Designing a minibinder against an RNA polymerase beta subunit

A tryptophan in a loop, next to a proline, marked one side of the binding site on DNA-directed RNA polymerase subunit beta from Amycolatopsis. The starting design, a 73-residue minibinder, laid a helix against this region and paired a strand with a strand of the target. All structures and binding effects described here were computed, and none was measured in a laboratory.

Target sequence, possibly a single domain: MDGNRIALRLGGLLGAVTMPATLGRKVAPSLHVRAMPAPALVHPGGERWTFLSGPGSATLEHMAALVPMGVSVVGDDALVVLPSPETEALDLWRWVDWPTRADLPAQAALLATTRALAAPVPTARSETP

Starting binder: MKTYRIKAPAKFLIPIITFSYRLPNENIEIEFDDEEDELLVEIVIDKDSENEKRLKKFLANLADFIEVEEEEN

A model of the two together, with the target as the first chain:
Amino acid sequence: MDGNRIALRLGGLLGAVTMPATLGRKVAPSLHVRAMPAPALVHPGGERWTFLSGPGSATLEHMAALVPMGVSVVGDDALVVLPSPETEALDLWRWVDWPTRADLPAQAALLATTRALAAPVPTARSETP
Amino acid sequence: MKTYRIKAPAKFLIPIITFSYRLPNENIEIEFDDEEDELLVEIVIDKDSENEKRLKKFLANLADFIEVEEEEN
Repeated sequence: MDGNRIALRLGGLLGAVTMPATLGRKVAPSLHVRAMPAPALVHPGGERWTFLSGPGSATLEHMAALVPMGVSVVGDDALVVLPSPETEALDLWRWVDWPTRADLPAQAALLATTRALAAPVPTARSETP
Repeated sequence: MKTYRIKAPAKFLIPIITFSYRLPNENIEIEFDDEEDELLVEIVIDKDSENEKRLKKFLANLADFIEVEEEEN
């Protein structure tokens, strides 16, 4: 991919969560309703969305409920490619929720919202079949 | 070629992402320094290009809040 590349290195106070686009389409509006929008981009092929967040603190127990739903936390020191006009014109990386706020939601809050929308049963717990 | 290394308060993340999107044909890396609550931005750019003029204008608008290092390659 020639042309401009914008890369965001994760770590410190900056993280990301990846999930299926079908789930992301539910999560993004819920974050907006709660006044904690997270920038969101779609990967080439259109099947995966990545949300940017503040620092990660997910436990193995929390992720056990979400991994079967296709949710993963992007590791520290990873590079996330951000959309550029060239990648959007080529239908590769595209913004689906443009960054509008200086602060990002905490990763735990993003994951809790995602879990609530993915799981049919629990009100406050992550134990689901 | 010149390398710009910019330190900016973390609150400028969105303006920096937005500017980066509008700077065609450049490679930009953005990193968070959690010890200082700052962004570290590295841009390698052609000296005296239109993109360098755009970058200098953007940085001038932030002048009192940022530190800028320039290095000729």

Each mutant was compared with the parent, the best design up to that point. Mutated positions always belong to the binder.

The first mutant changed Y to L at position 21 and E to L at position 26. The helix tyrosine had rested among target P83, S84, P85, W95 and W98 and hydrogen-bonded to E88, while the glutamate's backbone paired with target R5. Predicted binding was reduced, and no reliable complex emerged. Leucine lacks both ring and hydroxyl, a plausible cause, although either mutation could have contributed.

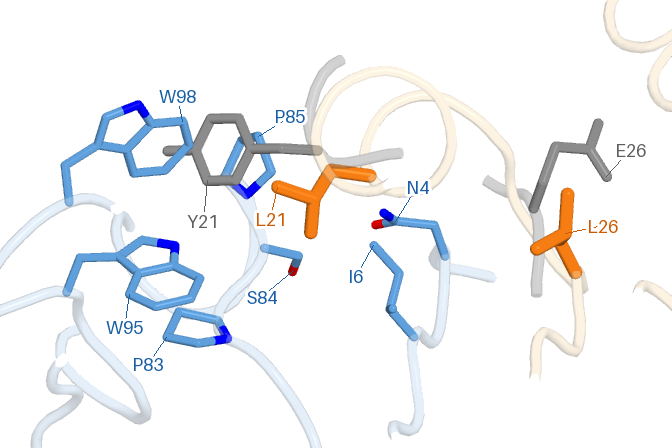
Y to L at position 21 and E to L at position 26 near target W95 and W98, with old side chains gray, new ones orange and target residues blue. Each close-up shows one of several predicted models, with close polar atoms joined by dashes; only those that persist from model to model count as bonds in the text.

The next combined K to M at position 11, which grazed target A102, with E to D at position 31, which lay against target R9. Predicted binding was essentially unchanged. Methionine stayed peripheral, and aspartate formed a salt bridge with R9 without evident benefit.

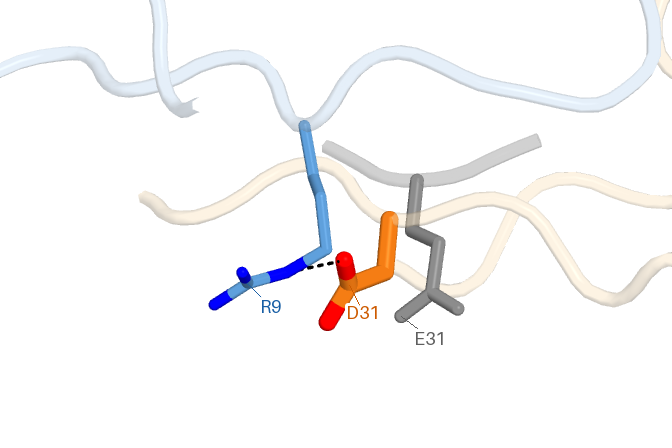
E to D at position 31, beside target R9.

P to E at position 24 altered a loop residue with no lasting target contact, and E to A at position 26 altered the strand residue paired with target R5. The calculation favored this mutant, which became the parent. The new glutamate brushed target N4, alanine kept the pairing, and binder I28 and F32 gained packing on target I6 and G12. A more flexible loop or a smaller side chain may have let the strand settle.

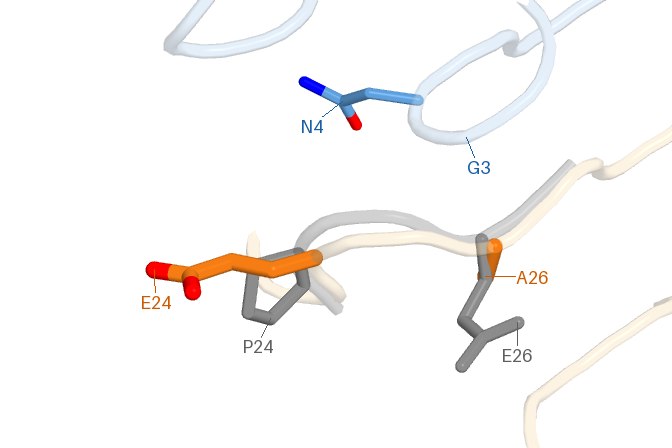
P to E at position 24 and E to A at position 26, near target G3 and N4.

N to Y at position 27 was tested with I to Q at position 30. The asparagine had hydrogen-bonded to the backbone of target R5; the isoleucine had paired with target A7 and R9 and packed on L8. Predicted affinity decreased sharply, and the model could not place the binder with confidence. A polar amide probably suited L8 poorly, though the tyrosine may have shared responsibility.

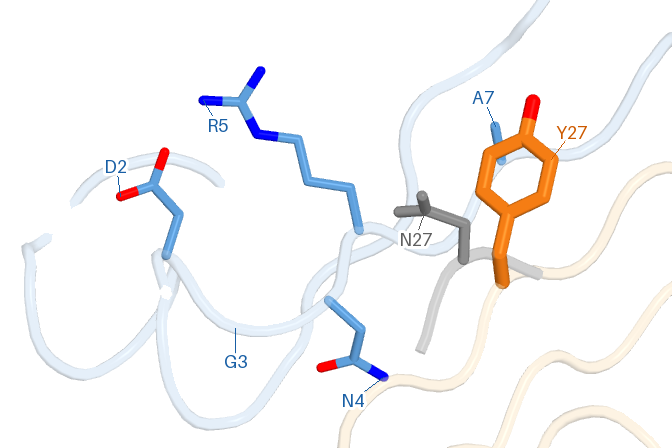
N to Y at position 27, near target G3, N4 and R5.

A single mutation followed, I to T at position 28, where the backbone paired with target R5 and A7 and the side chain met I6. Predicted binding was greatly improved, and threonine was carried forward. It kept those contacts, while binder S20 and Y21 gained backbone hydrogen bonds to target N4 and binder N27 lost its bond to R5. Threonine suits strands and may have allowed a better seating of the helix, but the contacts did not fully explain so large a gain.

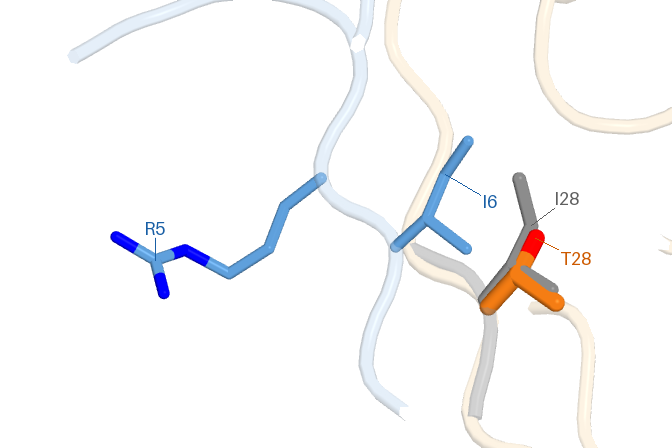
I to T at position 28, beside target R5 and I6.

Y to E at position 21 replaced the ring lying against target P85, W95 and W98 and the hydroxyl bonded to E88. The calculation strongly disfavored it and gave no dependable binding mode. A carboxylate was probably ill suited to this largely nonpolar pocket, particularly beside the like charge of E88.

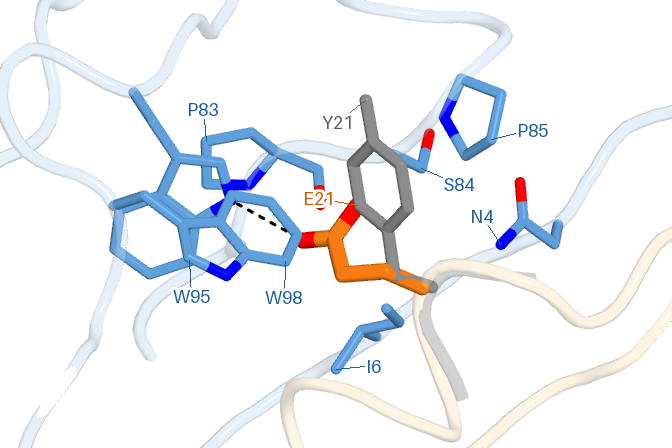
Y to E at position 21, near target P85, W95 and W98.

At the far end of the paired strand, F to W at position 32 enlarged a ring that covered target G12, L13 and L14. Predicted affinity decreased. Tryptophan retained the leucines but left G12 to binder D34, and the salt bridge that binder E31 by then made with target R9 disappeared. The larger ring seemed to shift this end of the strand.

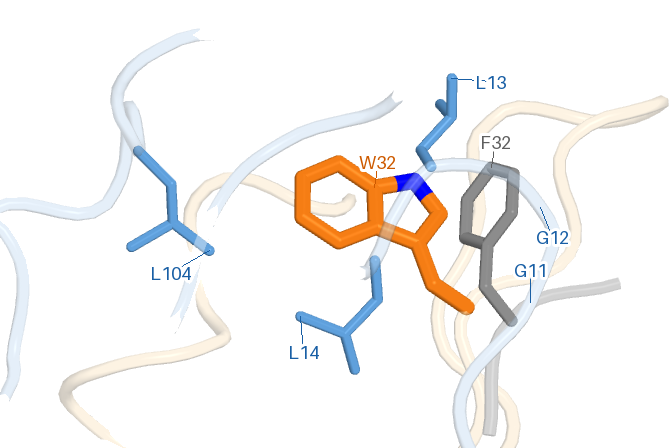
F to W at position 32, beside target G12, L13 and L14.

I to T at position 14 came with A to L at position 26. The isoleucine had packed on target P99 and A102, and the alanine had paired with target G3 and R5. Predicted binding was much reduced. Threonine hydrogen-bonded to the backbone of target R101 but lost A102, leucine lost G3, and binder Y21 lost its bond to target N4. New polar contacts apparently could not offset poorer packing and pairing.

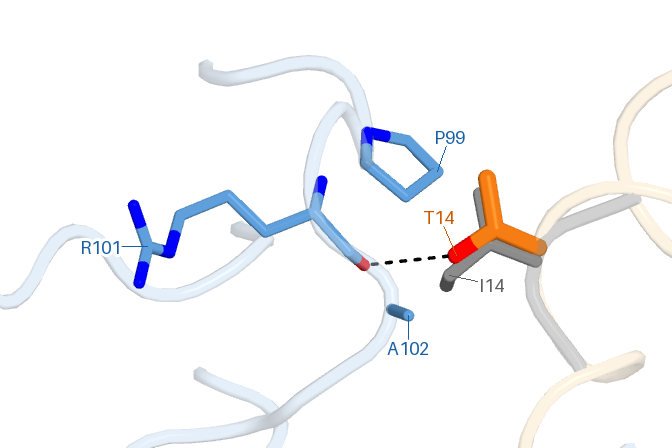
I to T at position 14, near target P99, R101 and A102.

The next mutant carried A to P at position 10 and N to R at position 27, residues that only skimmed target L13 and R5, respectively. Predicted affinity increased, and both mutations were kept. Proline now packed on L13, while arginine remained marginal. Proline is often tolerated at the start of a helix, and its ring may have supplied useful nonpolar surface.

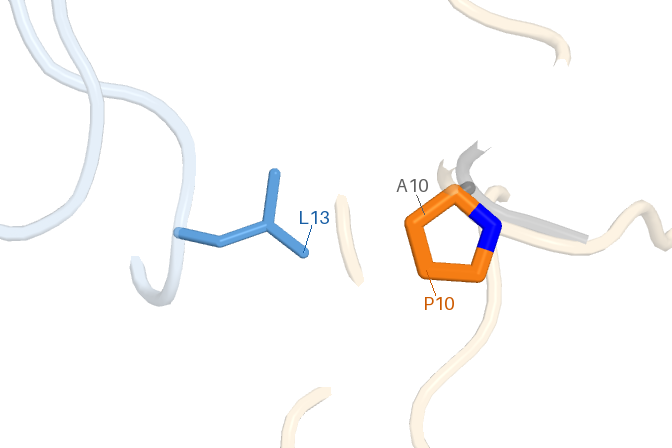
A to P at position 10, beside target L13.

T to Q at position 18 was paired with F to Y at position 32. The threonine had scarcely reached target W98 and P99, whereas the phenylalanine covered target G12, L13 and L14. Predicted binding was improved, making this the parent. Glutamine packed on W98 and hydrogen-bonded to the P99 backbone, and tyrosine preserved the ring's contacts. Glutamine's longer reach was a likely contributor, though it was not tested alone.

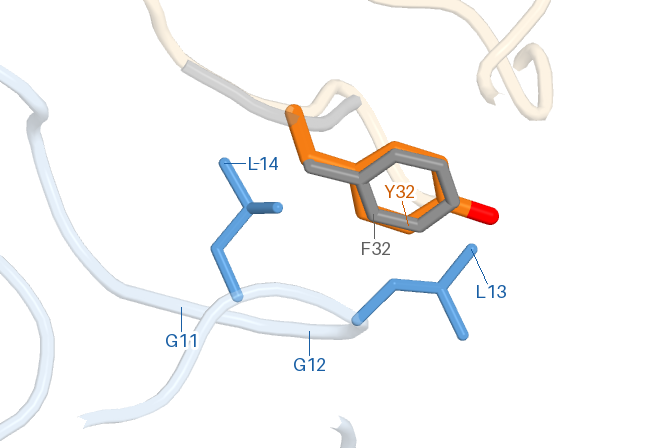
F to Y at position 32, beside target G12, L13 and L14.

N to F at position 25 replaced a loop residue bonded to the backbone of target G3, and Y to I at position 32 replaced the ring over target G12, L13 and L14. This mutant was strongly disfavored by the calculation. Phenylalanine traded the hydrogen bond for packing on target M1 and G3. Isoleucine lost G12, and the binder's Y21 bond to N4 and E31 bridge to R9 both vanished. The echo of the tryptophan mutant suggested that position 32 preferred a flat, medium-sized ring.

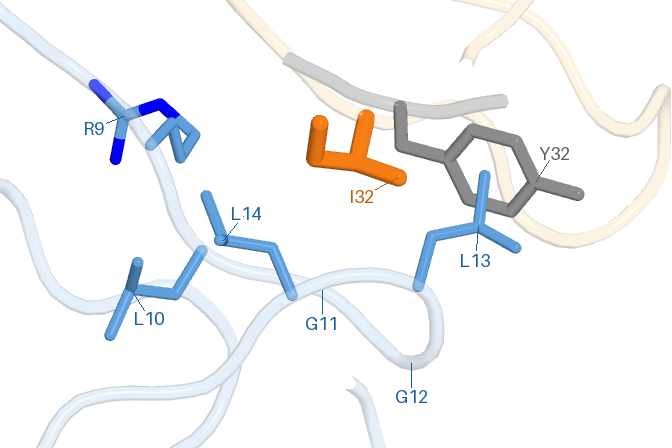
Y to I at position 32, near target G12, L13 and L14.

S to A at position 20, which contacted target N4 and I6, accompanied A to G at position 26, which paired with target G3 and R5. Predicted affinity stayed about level, so the parent was retained. Alanine reproduced the serine's contacts, suggesting that the hydroxyl was dispensable, and glycine paired with R5 alone.

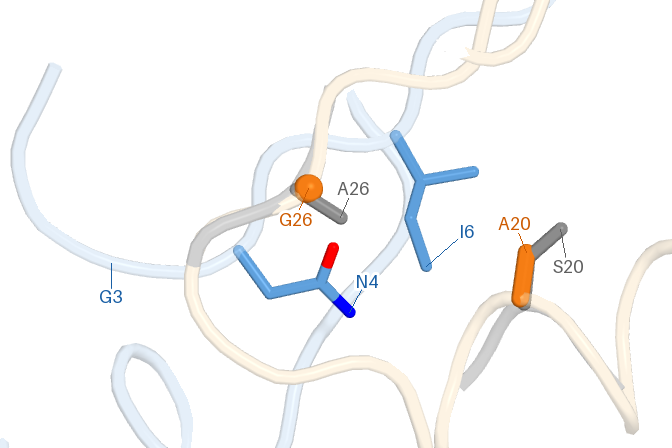
S to A at position 20 and A to G at position 26, near target G3, N4 and I6.

Y to I at position 21 revisited the pocket by target W95 and W98, together with E to F at position 29, which had salt-bridged to target R9 and touched L79. Predicted binding was reduced. Isoleucine reached both tryptophans but lost target P83, S84 and E88, and binder Q18 slipped off W98. Phenylalanine packed on R9 and L79 without the charge pairing. Nonpolar contact alone seemed an incomplete substitute.

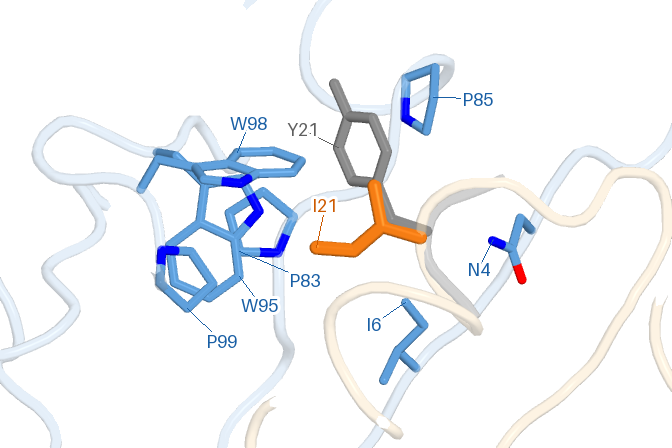
Y to I at position 21, near target P83, P85, W95 and W98.

Next came I to D at position 14, against target P99 and A102, and A to S at position 26, opposite target G3 and R5. Predicted affinity fell steeply, leaving no trustworthy complex. Aspartate was the likelier cause, since it put charge on a nonpolar patch and is a poor helix former.

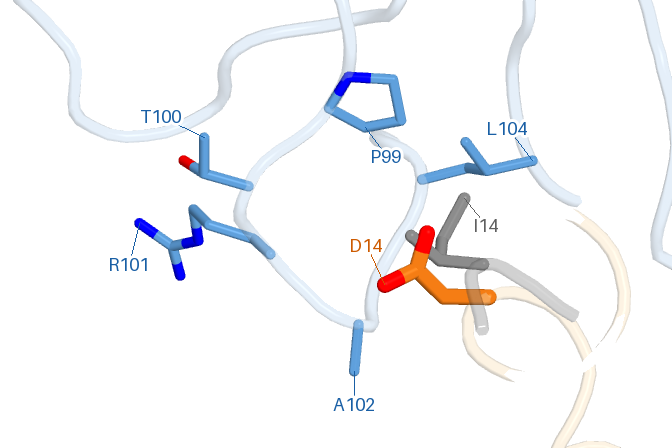
I to D at position 14, near target P99, R101 and A102.

T to Y at position 28 and I to L at position 30 altered strand residues that packed on target I6 and L8, respectively. The calculation showed no clear preference. Both kept their packing and backbone pairing. Binder I17 and S20 lost their contacts with target L82, N4 and I6, while binder N25 and A26 gained bonds to N4, perhaps in compensation.

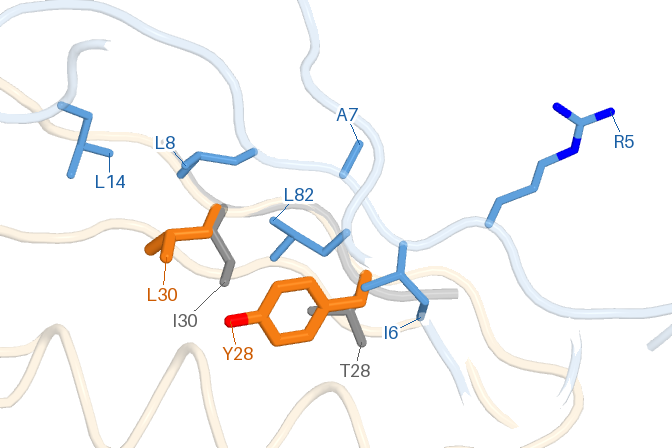
T to Y at position 28 and I to L at position 30, near target I6 and L8.

I to V at position 14, on target P99 and A102, was joined by N to H at position 25, bonded to target G3. Predicted binding was about the same. Valine held both contacts and touched target R101, while histidine moved onto target D2. A slightly smaller nonpolar residue apparently sufficed at position 14.

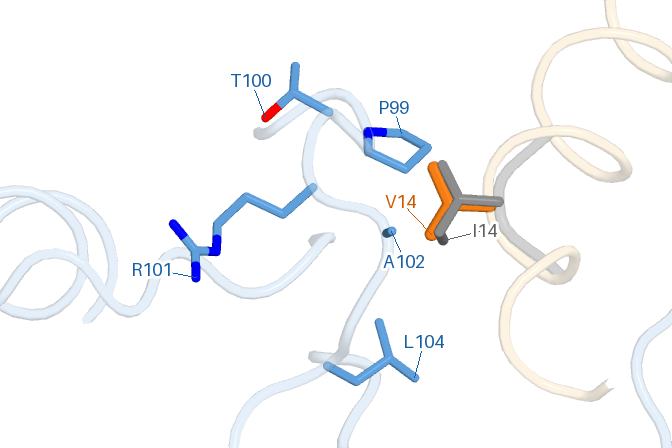
I to V at position 14, near target P99, R101 and A102.

A to F at position 26 changed the partner of target G3 and R5, and R to V at position 27 changed a residue just touching R5. Predicted binding was markedly reduced. Phenylalanine pressed on target N4 and lost G3, and valine made only glancing contacts. Binder Y21 lost its bond to N4, and binder E29 its bridge to target R9. As with leucine, bulk at position 26 may have displaced the strand.

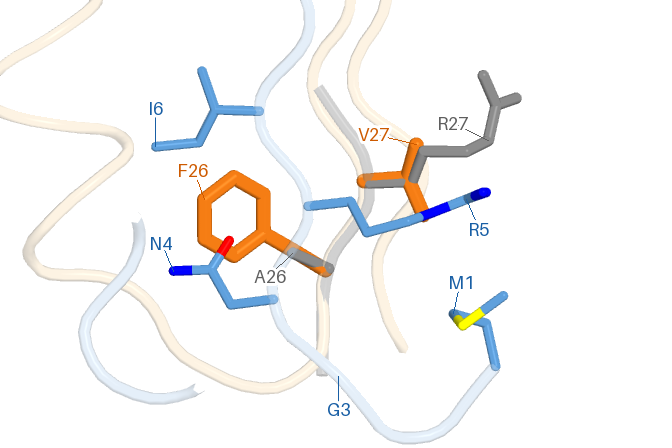
A to F at position 26 and R to V at position 27, near target G3, N4 and R5.

V to I at position 44, in the third strand, and N to D at position 51, in the second helix, involved residues without persistent target contacts. The calculation favored the pair, and both were adopted. Isoleucine packed on target M1, as did binder M1 and N25, and binder E24 paired with target N4. Aspartate stayed clear of the target, so the added methyl group may have helped cradle the target's N terminus.

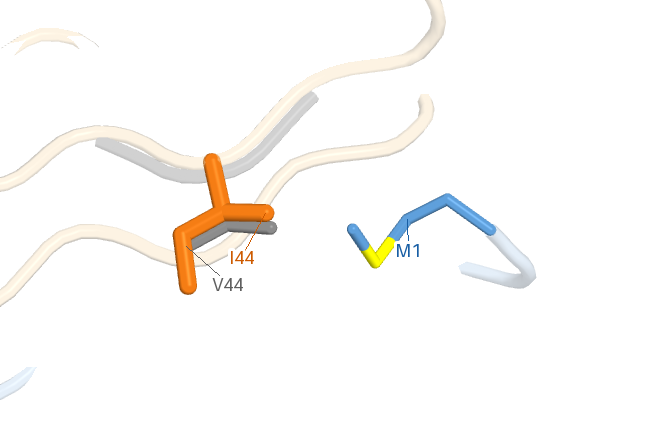
V to I at position 44, beside target M1.

M to Y at position 1, which touched target M1, was combined with T to K at position 28, which contacted target R5, I6 and A7. Predicted affinity decreased greatly. Both kept their contacts and lysine hydrogen-bonded to target N4, but binder S20 and E24 lost their bonds to N4, and binder N25 left target M1. Since tyrosine had been tolerated at position 28, lysine's charge seemed a likelier problem than its size, though the mutation at position 1 could also have mattered.

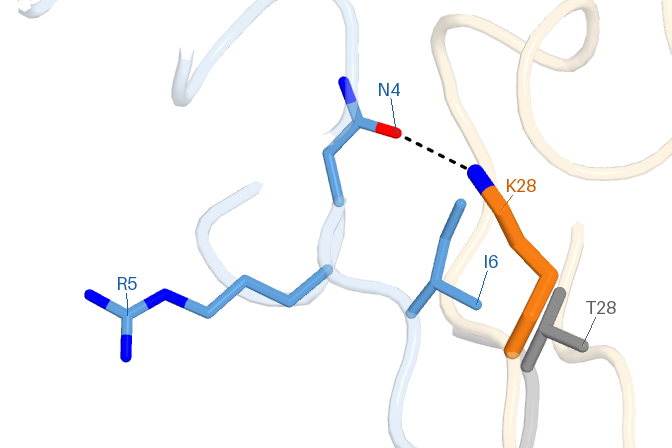
T to K at position 28, near target N4, R5 and I6.

The best design overall was therefore the mutant that introduced I44 and D51. It also carried P10, Q18, E24, A26, R27, T28 and Y32, had a confidently modelled interface, and was predicted to bind far better than the start.

Final binder: MKTYRIKAPPKFLIPIIQFSYRLENARTEIEYDDEEDELLVEIIIDKDSEDEKRLKKFLANLADFIEVEEEEN

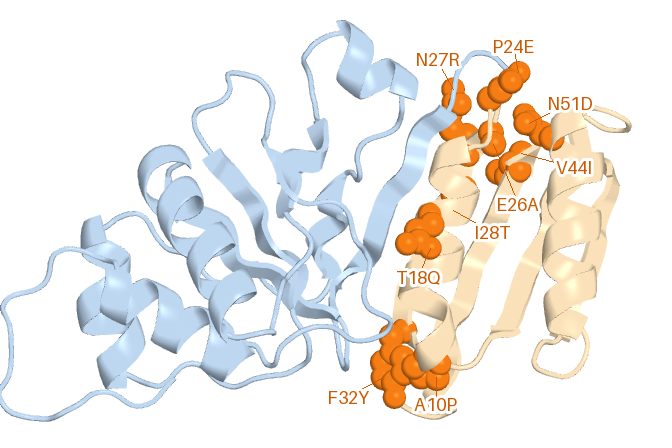
The final complex, with the target pale blue, the binder pale orange and side chains that differ from the start shown as orange spheres.

Overall, the predictions favored a binder strand paired with the target from G3 to R9. It did best with a small residue at position 26, threonine at 28, isoleucine or leucine at 30, acidic residues at 29 and 31 facing target R9, and phenylalanine or tyrosine at 32. On the helix, they favored tyrosine at 21 for the pocket by target W95, W98 and E88, and isoleucine or valine at 14 against target P99. Proline at 10, glutamine at 18 and isoleucine at 44 extended the interface, though each arrived with a second mutation.

The calculations argued most directly against glutamate at position 21 and tryptophan at 32. Paired mutations also cautioned against aliphatic residues at 21 or 32, polar ones at 14 or 30, bulk at 26 and lysine at 28.